Refining a nanobody against a bacterial TRAM domain-containing protein

The target is a TRAM domain-containing protein from bacteria, and the sequence used here may be just one domain of it. Its binding site consists mostly of loops, with many acidic side chains near a small hydrophobic patch.

Target sequence: MSSNSRPTFTTAQVTLTNQDEWYPLPDIKVGEGCEVVIKSKTGNTGEINVAHDDDDSKNGPFILDNPGDSLSLRIKNTTQIVVSSSVAGQVVEIITEK

Starting nanobody (VHH): QLQLQESGPGLVKPSETLSLTCTVSGGSVNSRKTAWGWIRQPPGKGLEWIGHINYKGSTYYNPSLENRVTISVDTSKNQFSLKLSSVTAADTAVYYCARGGSWEISPNHRGQGTLVTVSS

Folding the sequences together gives this model.
Amino acid sequence: MSSNSRPTFTTAQVTLTNQDEWYPLPDIKVGEGCEVVIKSKTGNTGEINVAHDDDDSKNGPFILDNPGDSLSLRIKNTTQIVVSSSVAGQVVEIITEK
Amino acid sequence: QLQLQESGPGLVKPSETLSLTCTVSGGSVNSRKTAWGWIRQPPGKGLEWIGHINYKGSTYYNPSLENRVTISVDTSKNQFSLKLSSVTAADTAVYYCARGGSWEISPNHRGQGTLVTVSS
């Protein structure tokens, strides 16, 4: 039981049910000056591809190659971050400060 | 696993509209950064790109066919479709639906194909 549960940060998960499909992150409030941290869950077996939904370049995605790999982004609209994997059922974990 | 299945009439009369549907399973037709489209292979010839629609709803058609082609998406059925108007015997081919990345479709991610014959 957590007696100190305060909303100073938020967590979320996105399950990438289908392989090779891009999923947006949920809409999460990000505190002024704070970043969104996204992480490949340690139980994953495949890579996590990360891209901006509106990026039409051919530069390719940023890749979290290994379980537990993470990156931080300063972005106002978290739904603009999209993720995919070549392996079905991978999980992306998200944390942000308010 | 992504699976694509073509359906529609195998015989179409000249001057009529060829209408095909592709049912998508193991993925969503609404997937971001994805294009859905059609290719065909006339008897004894190579693959010919017909057109595609990207996840933003923009359509791109082979210039040789563009005045006769319509590609659309039905998100409620997880399907996309091809209409090719004013067909002639030259439109006889095996038709494939296919998936690609943001701006192109790939022959390597296609359905089994369906033969459409244009004949009186």
């Amino acid at each position: 039981m957590s007696s100190n549960s305060r909303p100073t940060f938020t967590t979320a998960q996105v399950t990438l049910t289908n392989q090779d499909e891009w999923y947006p992150l949920p809409d999460i409030k990000v505190g002024e000056g704070c970043e969104v941290v996204i992480k490949s869950k340690t139980g994953n077996t495949g890579e996590i591809n990360v891209a901006h939904d509106d990026d039409d370049s051919k530069n390719g995605p940023f890749i979290l190659d290994n379980p537990g790999d993470s990156l931080s982004l300063r972005i106002k609209n978290t739904t603009q971050i999209v993720v995919s994997s070549s392996v079905a059922g991978q999980v992306v974990e998200i944390i942000t400060e308010k | 696993q992504l699976q694509l299945q073509e359906s529609g009439p195998g015989l179409v009369k000249p001057s009529e509209t060829l209408s095909l549907t592709c049912t998508v399973s193991g993925g969503s037709v609404n997937s971001r950064k994805t294009a859905w489209g059609w290719i065909r292979q006339p008897p004894g010839k190579g693959l010919e790109w017909i057109g595609h629609i990207n996840y933003k709803g923009s359509t791109y058609y082979n210039p040789s066919l563009e005045n006769r082609v319509t590609i659309s998406v039905d998100t409620s059925k997880n399907q996309f479709s091809l209409k090719l108007s004013s067909v002639t015997a030259a439109d006889t081919a095996v038709y494939y639906c296919a998936r690609g990345g943001s701006w192109e479709i790939s022959p390597n991610h296609r359905g089994q194909g369906t033969l459409v014959t244009v004949s009186s």

Numbering is sequential along each chain and follows no antibody scheme. All structures and binding effects here are computed, not measured.

The starting binder leans on CDR1. Its S28 and S31 meet target E21, while its R32 lies against target W22, P24 and V82 and forms a salt bridge with D53. Binder K33 shares that patch and hydrogen bonds to the backbone of target H52 and D55. Binder Y55 in CDR2 and W103 in CDR3 reach target D53 and D56, respectively. Each candidate makes one change to the parent, the best design so far.

Carrying G27M in CDR1, the binder is predicted to bind far better than the parent. Glycine only grazes target N18 and E21, whereas methionine rests against E21, probably covering the nonpolar stem of that side chain. Binder R32 also gains a backbone hydrogen bond with target W22, and binder Y55 settles against target D53. This candidate becomes the parent.

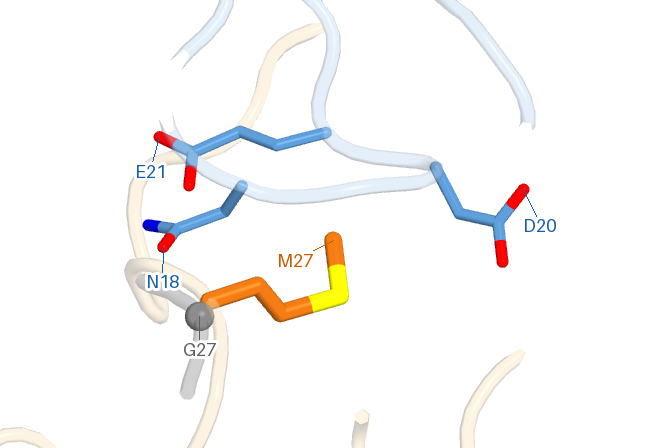
G27M beside target N18, D20 and E21, with the old side chain gray, the new one orange and target residues blue. Only one of the repeated predictions is pictured each time, with dashes for its possible hydrogen bonds; the text follows the consensus of the predictions, so the two can differ.

With Y55W in place in CDR2, the target is predicted to be engaged less well than by the parent. Tyrosine lies against target D53 and hydrogen bonds to its side chain and backbone. Tryptophan, bulkier and lacking the hydroxyl, hardly reaches it. Despite some new contacts elsewhere, binder R32 also loses its hold on target W22 and V82. The parent keeps Y55.

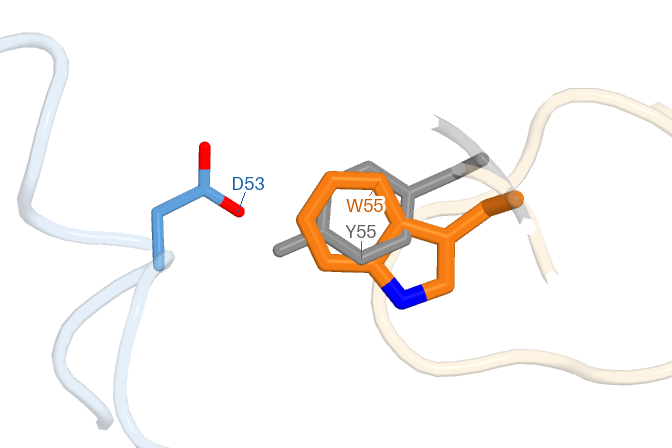
Y55W beside target D53.

The computed effect of R99Y, in CDR3, is reduced engagement relative to the parent. Arginine donates a hydrogen bond to the backbone of target D20, while tyrosine finds no lasting contact, and the backbone bond between binder R32 and target W22 disappears. Losing a positive charge near an acidic surface may also contribute. The change is dropped.

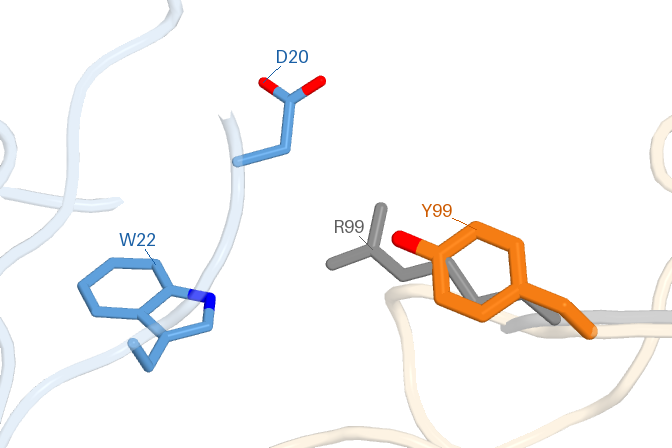
R99Y with target D20 and W22.

Carrying R99K instead, the binder is about unchanged from the parent in predicted binding. Lysine also gives up the bond to target D20, but it stays positive, which suggests that charge matters more here than that particular bond. The parent retains R99.

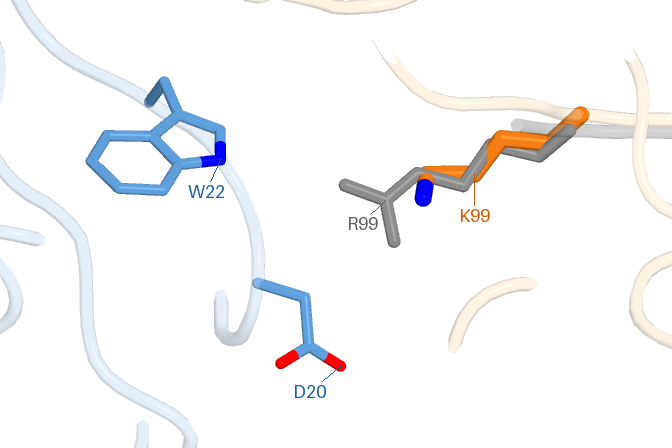
R99K with target D20 and W22.

With G26N in CDR1, the target is modelled as better engaged than by the parent. Both residues only brush target N18, so direct contact does not explain the gain. Neighbouring binder M27 now also rests on target D20, while binder Q1 loses a hydrogen bond to target Q19. Replacing a flexible glycine may adjust how the loop sits. This candidate becomes the parent.

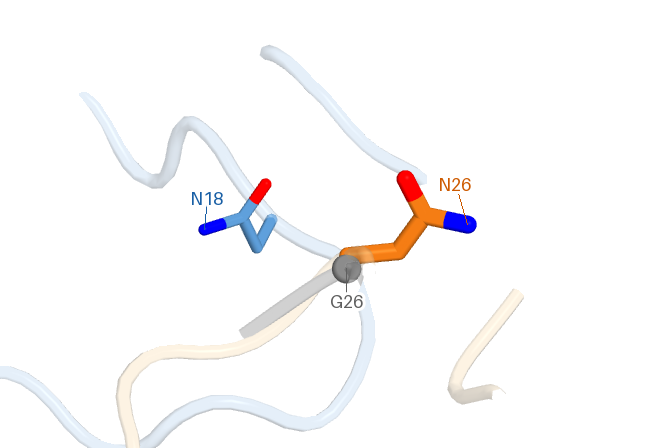
G26N beside target N18.

The predicted effect of R99D in CDR3 is greatly reduced engagement relative to the parent. Arginine bonds to the backbone of target D20, but the aspartate candidate cannot be placed reliably on the target, so its contacts are unknown. Repulsion by the acidic site would fit the series, with positive lysine tolerated, neutral tyrosine worse and negative aspartate far worse. R99 stays.

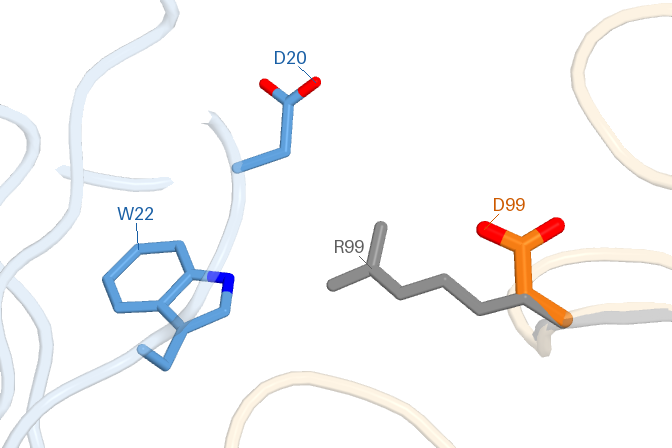
R99D laid onto the parent's pose, with target D20 and W22.

Carrying W103N in CDR3, the binder is improved over the parent in predicted binding. The tryptophan, which in this parent leans on target K58, gives way to an asparagine that just skims target D56. No added contact accounts for the gain, though a small polar residue may suit this charged edge better than a large aromatic ring. The change is carried forward with G26N and G27M.

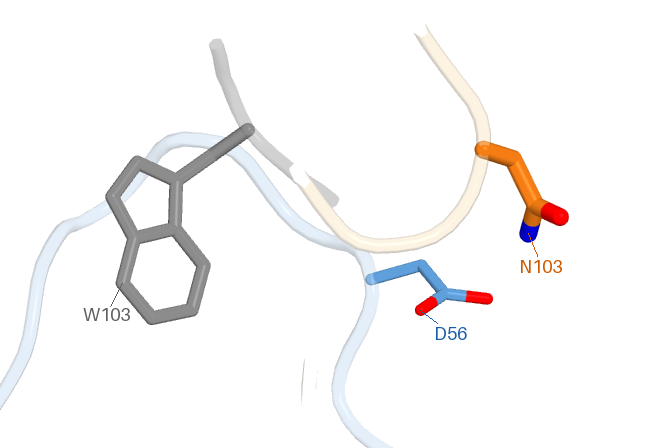
W103N near target D56, with the old binder laid onto the new pose.

With N26P in CDR1, the target is expected to be engaged less well than by the parent. Asparagine scarcely meets target N18, while proline sits against it and adds a hydrogen bond through the backbone. The contacts therefore do not explain the loss; proline may restrict the loop unfavorably. N26 is kept.

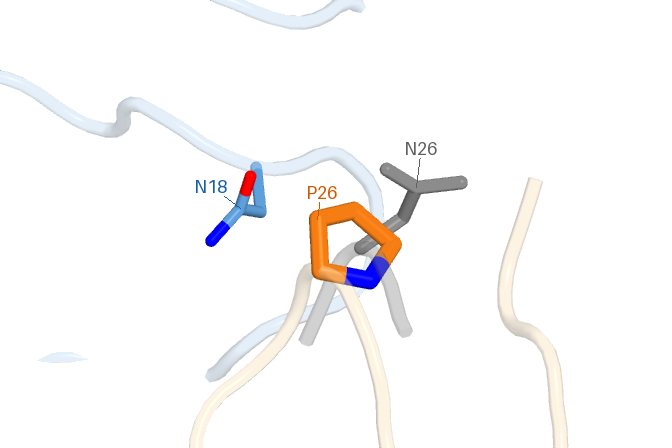
N26P beside target N18.

The modelled effect of S31Q in CDR1 is far weaker engagement than the parent's. Like serine, glutamine touches target E21 and bonds to the backbone of W22, but its surroundings shift. Binder R32 loses its backbone bond with target W22, binder K33 leaves target A51, and binder Y55 loses a hydrogen bond to target D53. The longer side chain seems to disturb the central fit, and new contacts to target D56 do not compensate. The parent stands.

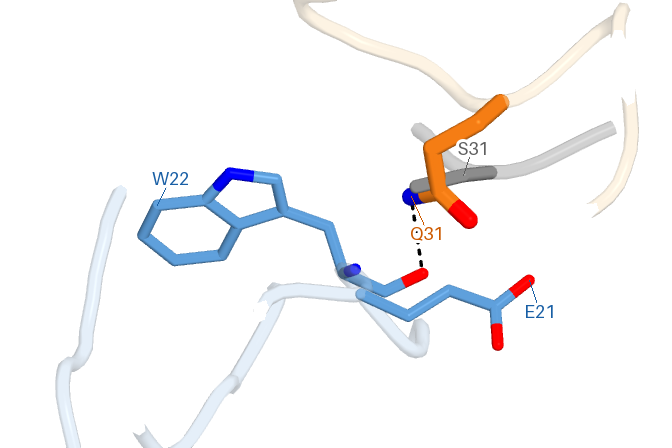
S31Q with target E21 and W22.

Carrying R32T in CDR1, the binder is severely impaired in predicted binding relative to the parent. Arginine lays its long side chain across target W22, P24 and V82 and pairs its charged tip with D53. Short, neutral threonine keeps only the packing against W22 and V82. Binder S31 and Y55 each lose a hydrogen bond too, and gains at target N18 and D56 fail to make up the difference. R32 stays.

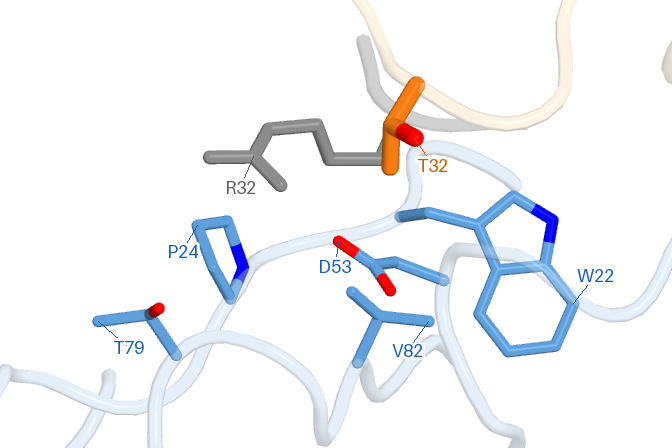
R32T among target W22, P24, D53, T79 and V82.

With S28M in CDR1, the target is engaged less well than by the parent, according to the prediction. Both residues hydrogen bond to target E21 through their backbone, and methionine adds packing against it. The contacts leave the loss unexplained, although a small polar residue may better support the loop's shape. The change is discarded.

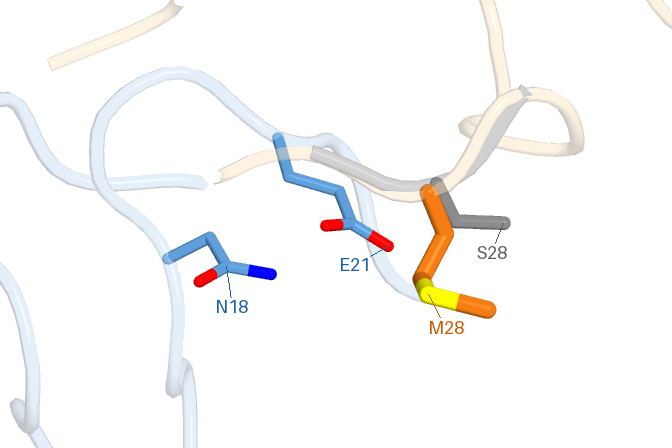
S28M with target N18 and E21.

The computed effect of M27G, which restores the original CDR1 residue, is sharply reduced engagement relative to the parent. Methionine's packing against target D20 and E21 is replaced by glancing contact with N18 and E21. This reversal indicates that the side chain still matters after the changes at binder positions 26 and 103. M27 remains.

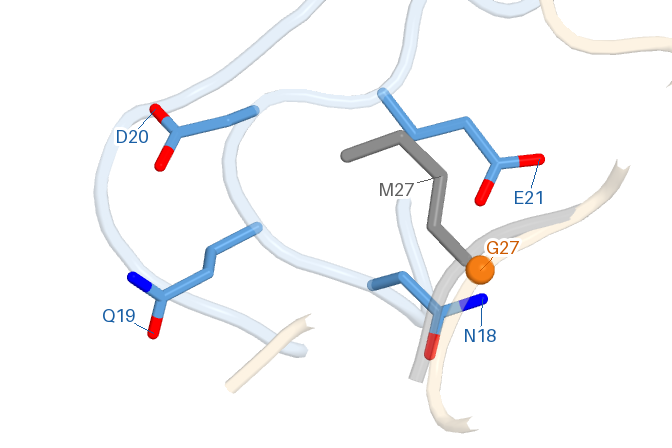
M27G along target N18, Q19, D20 and E21.

Carrying S102D in CDR3, the binder is predicted to bind about as well as the parent. Serine hydrogen bonds to target D56. Aspartate instead bonds to the side chain and backbone of target S57, but brings a negative charge close to D56. The new bonds may roughly offset the lost one and the repulsion. The parent keeps S102.

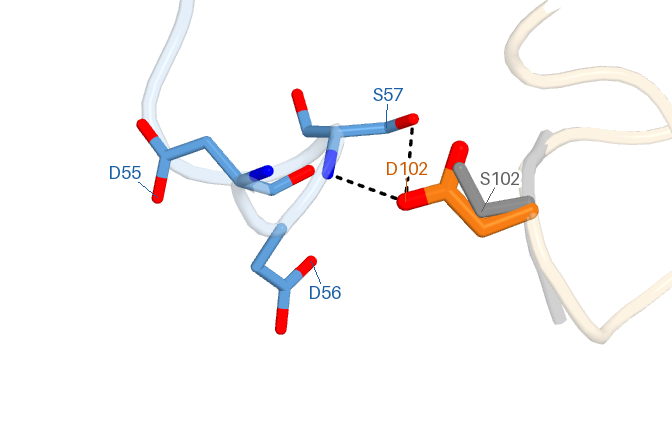
S102D with target D55, D56 and S57.

With M27N in CDR1, the target is modelled as far less well engaged than by the parent. Asparagine still lies against target E21 but no longer covers D20. Taken with the glycine result, this suggests that the position needs methionine's length and nonpolar surface. The parent is unchanged.

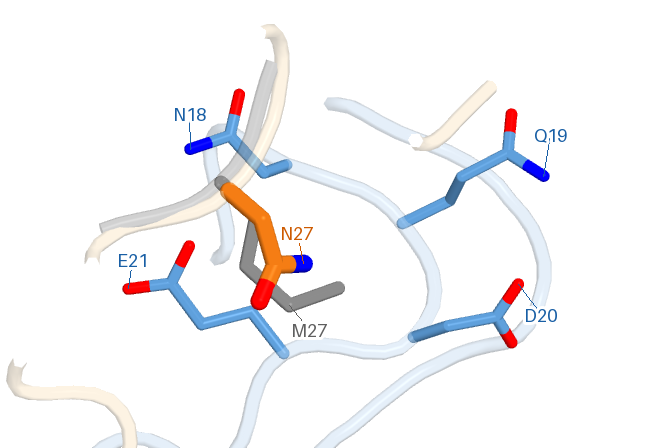
M27N along target N18, Q19, D20 and E21.

The expected effect of S31N in CDR1 is reduced engagement relative to the parent. Asparagine preserves serine's contacts with target E21 and W22 and adds a hydrogen bond to the backbone of D20. Yet, as with glutamine, binder R32 loses its backbone bond with target W22 and binder K33 leaves target A51. R32 also lifts off target V82. Extra bulk again appears to unsettle the neighbours, and S31 is retained.

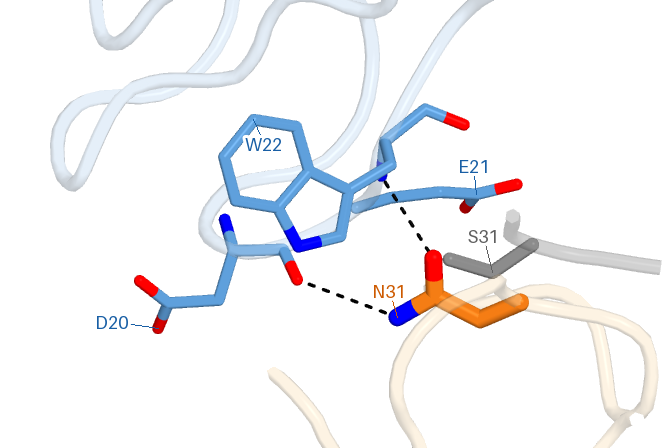
S31N with target D20, E21 and W22.

Carrying E104D in CDR3, the binder is essentially level with the parent in computed binding. Glutamate only grazes target K58, and the shorter aspartate makes no persistent contact. With the charge preserved at a peripheral position, there is probably little to gain or lose. E104 stays.

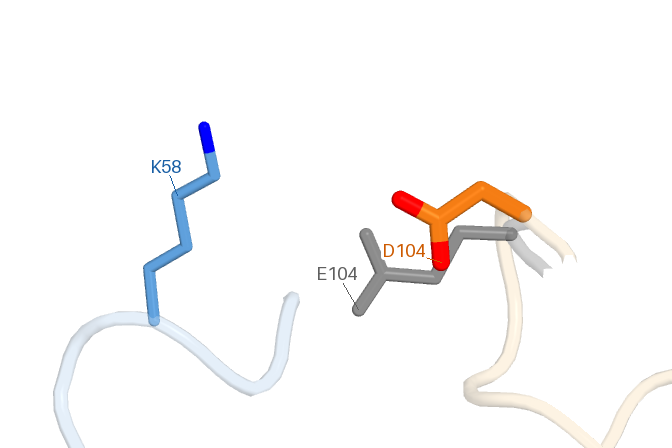
E104D near target K58.

With R32Y in CDR1, the target is predicted to be engaged far less well than by the parent. Tyrosine covers target W22, P24, D53 and V82, as arginine does, but lacks the salt bridge to D53 and the backbone bond with W22. Binder Y55 also loses a hydrogen bond to target D53. Together with threonine, this suggests that packing cannot replace arginine's polar interactions. The change is dropped.

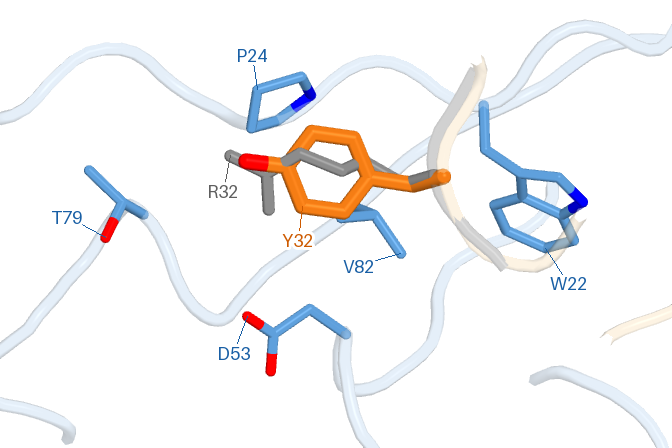
R32Y among target W22, P24, D53, T79 and V82.

The best design overall carries G26N, G27M and W103N. It is predicted to bind far better than the starting nanobody, and its interface is modelled with confidence.

Final sequence: QLQLQESGPGLVKPSETLSLTCTVSNMSVNSRKTAWGWIRQPPGKGLEWIGHINYKGSTYYNPSLENRVTISVDTSKNQFSLKLSSVTAADTAVYYCARGGSNEISPNHRGQGTLVTVSS

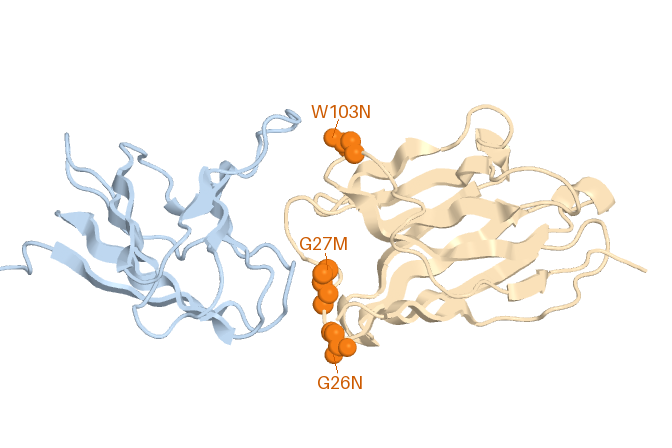
The whole final complex, with the target pale blue, the binder pale orange and the side chains from G26N, G27M and W103N as orange spheres.

For this target, the predictions favor a binder anchored by CDR1. Binder position 27 does best with a long, nonpolar methionine against target D20 and E21. Position 32 calls for arginine, which both covers the patch around target W22 and pairs with D53. Small serines are preferred at binder positions 28 and 31, asparagine over glycine or proline at 26, and a hydrogen-bonding tyrosine over tryptophan at 55. Binder K33 on the hydrophobic patch and binder K56, paired with target D54, also take part, though neither is varied here.

In CDR3, the predictions favor a positive charge at 99 and a small polar asparagine over tryptophan at 103, while 102 and 104 tolerate aspartate. They argue against removing the positive charge at 32 or 99, shortening 27 or enlarging 31. Extra contacts at the rim are not expected to help if they come at the cost of the hold on target W22 and D53.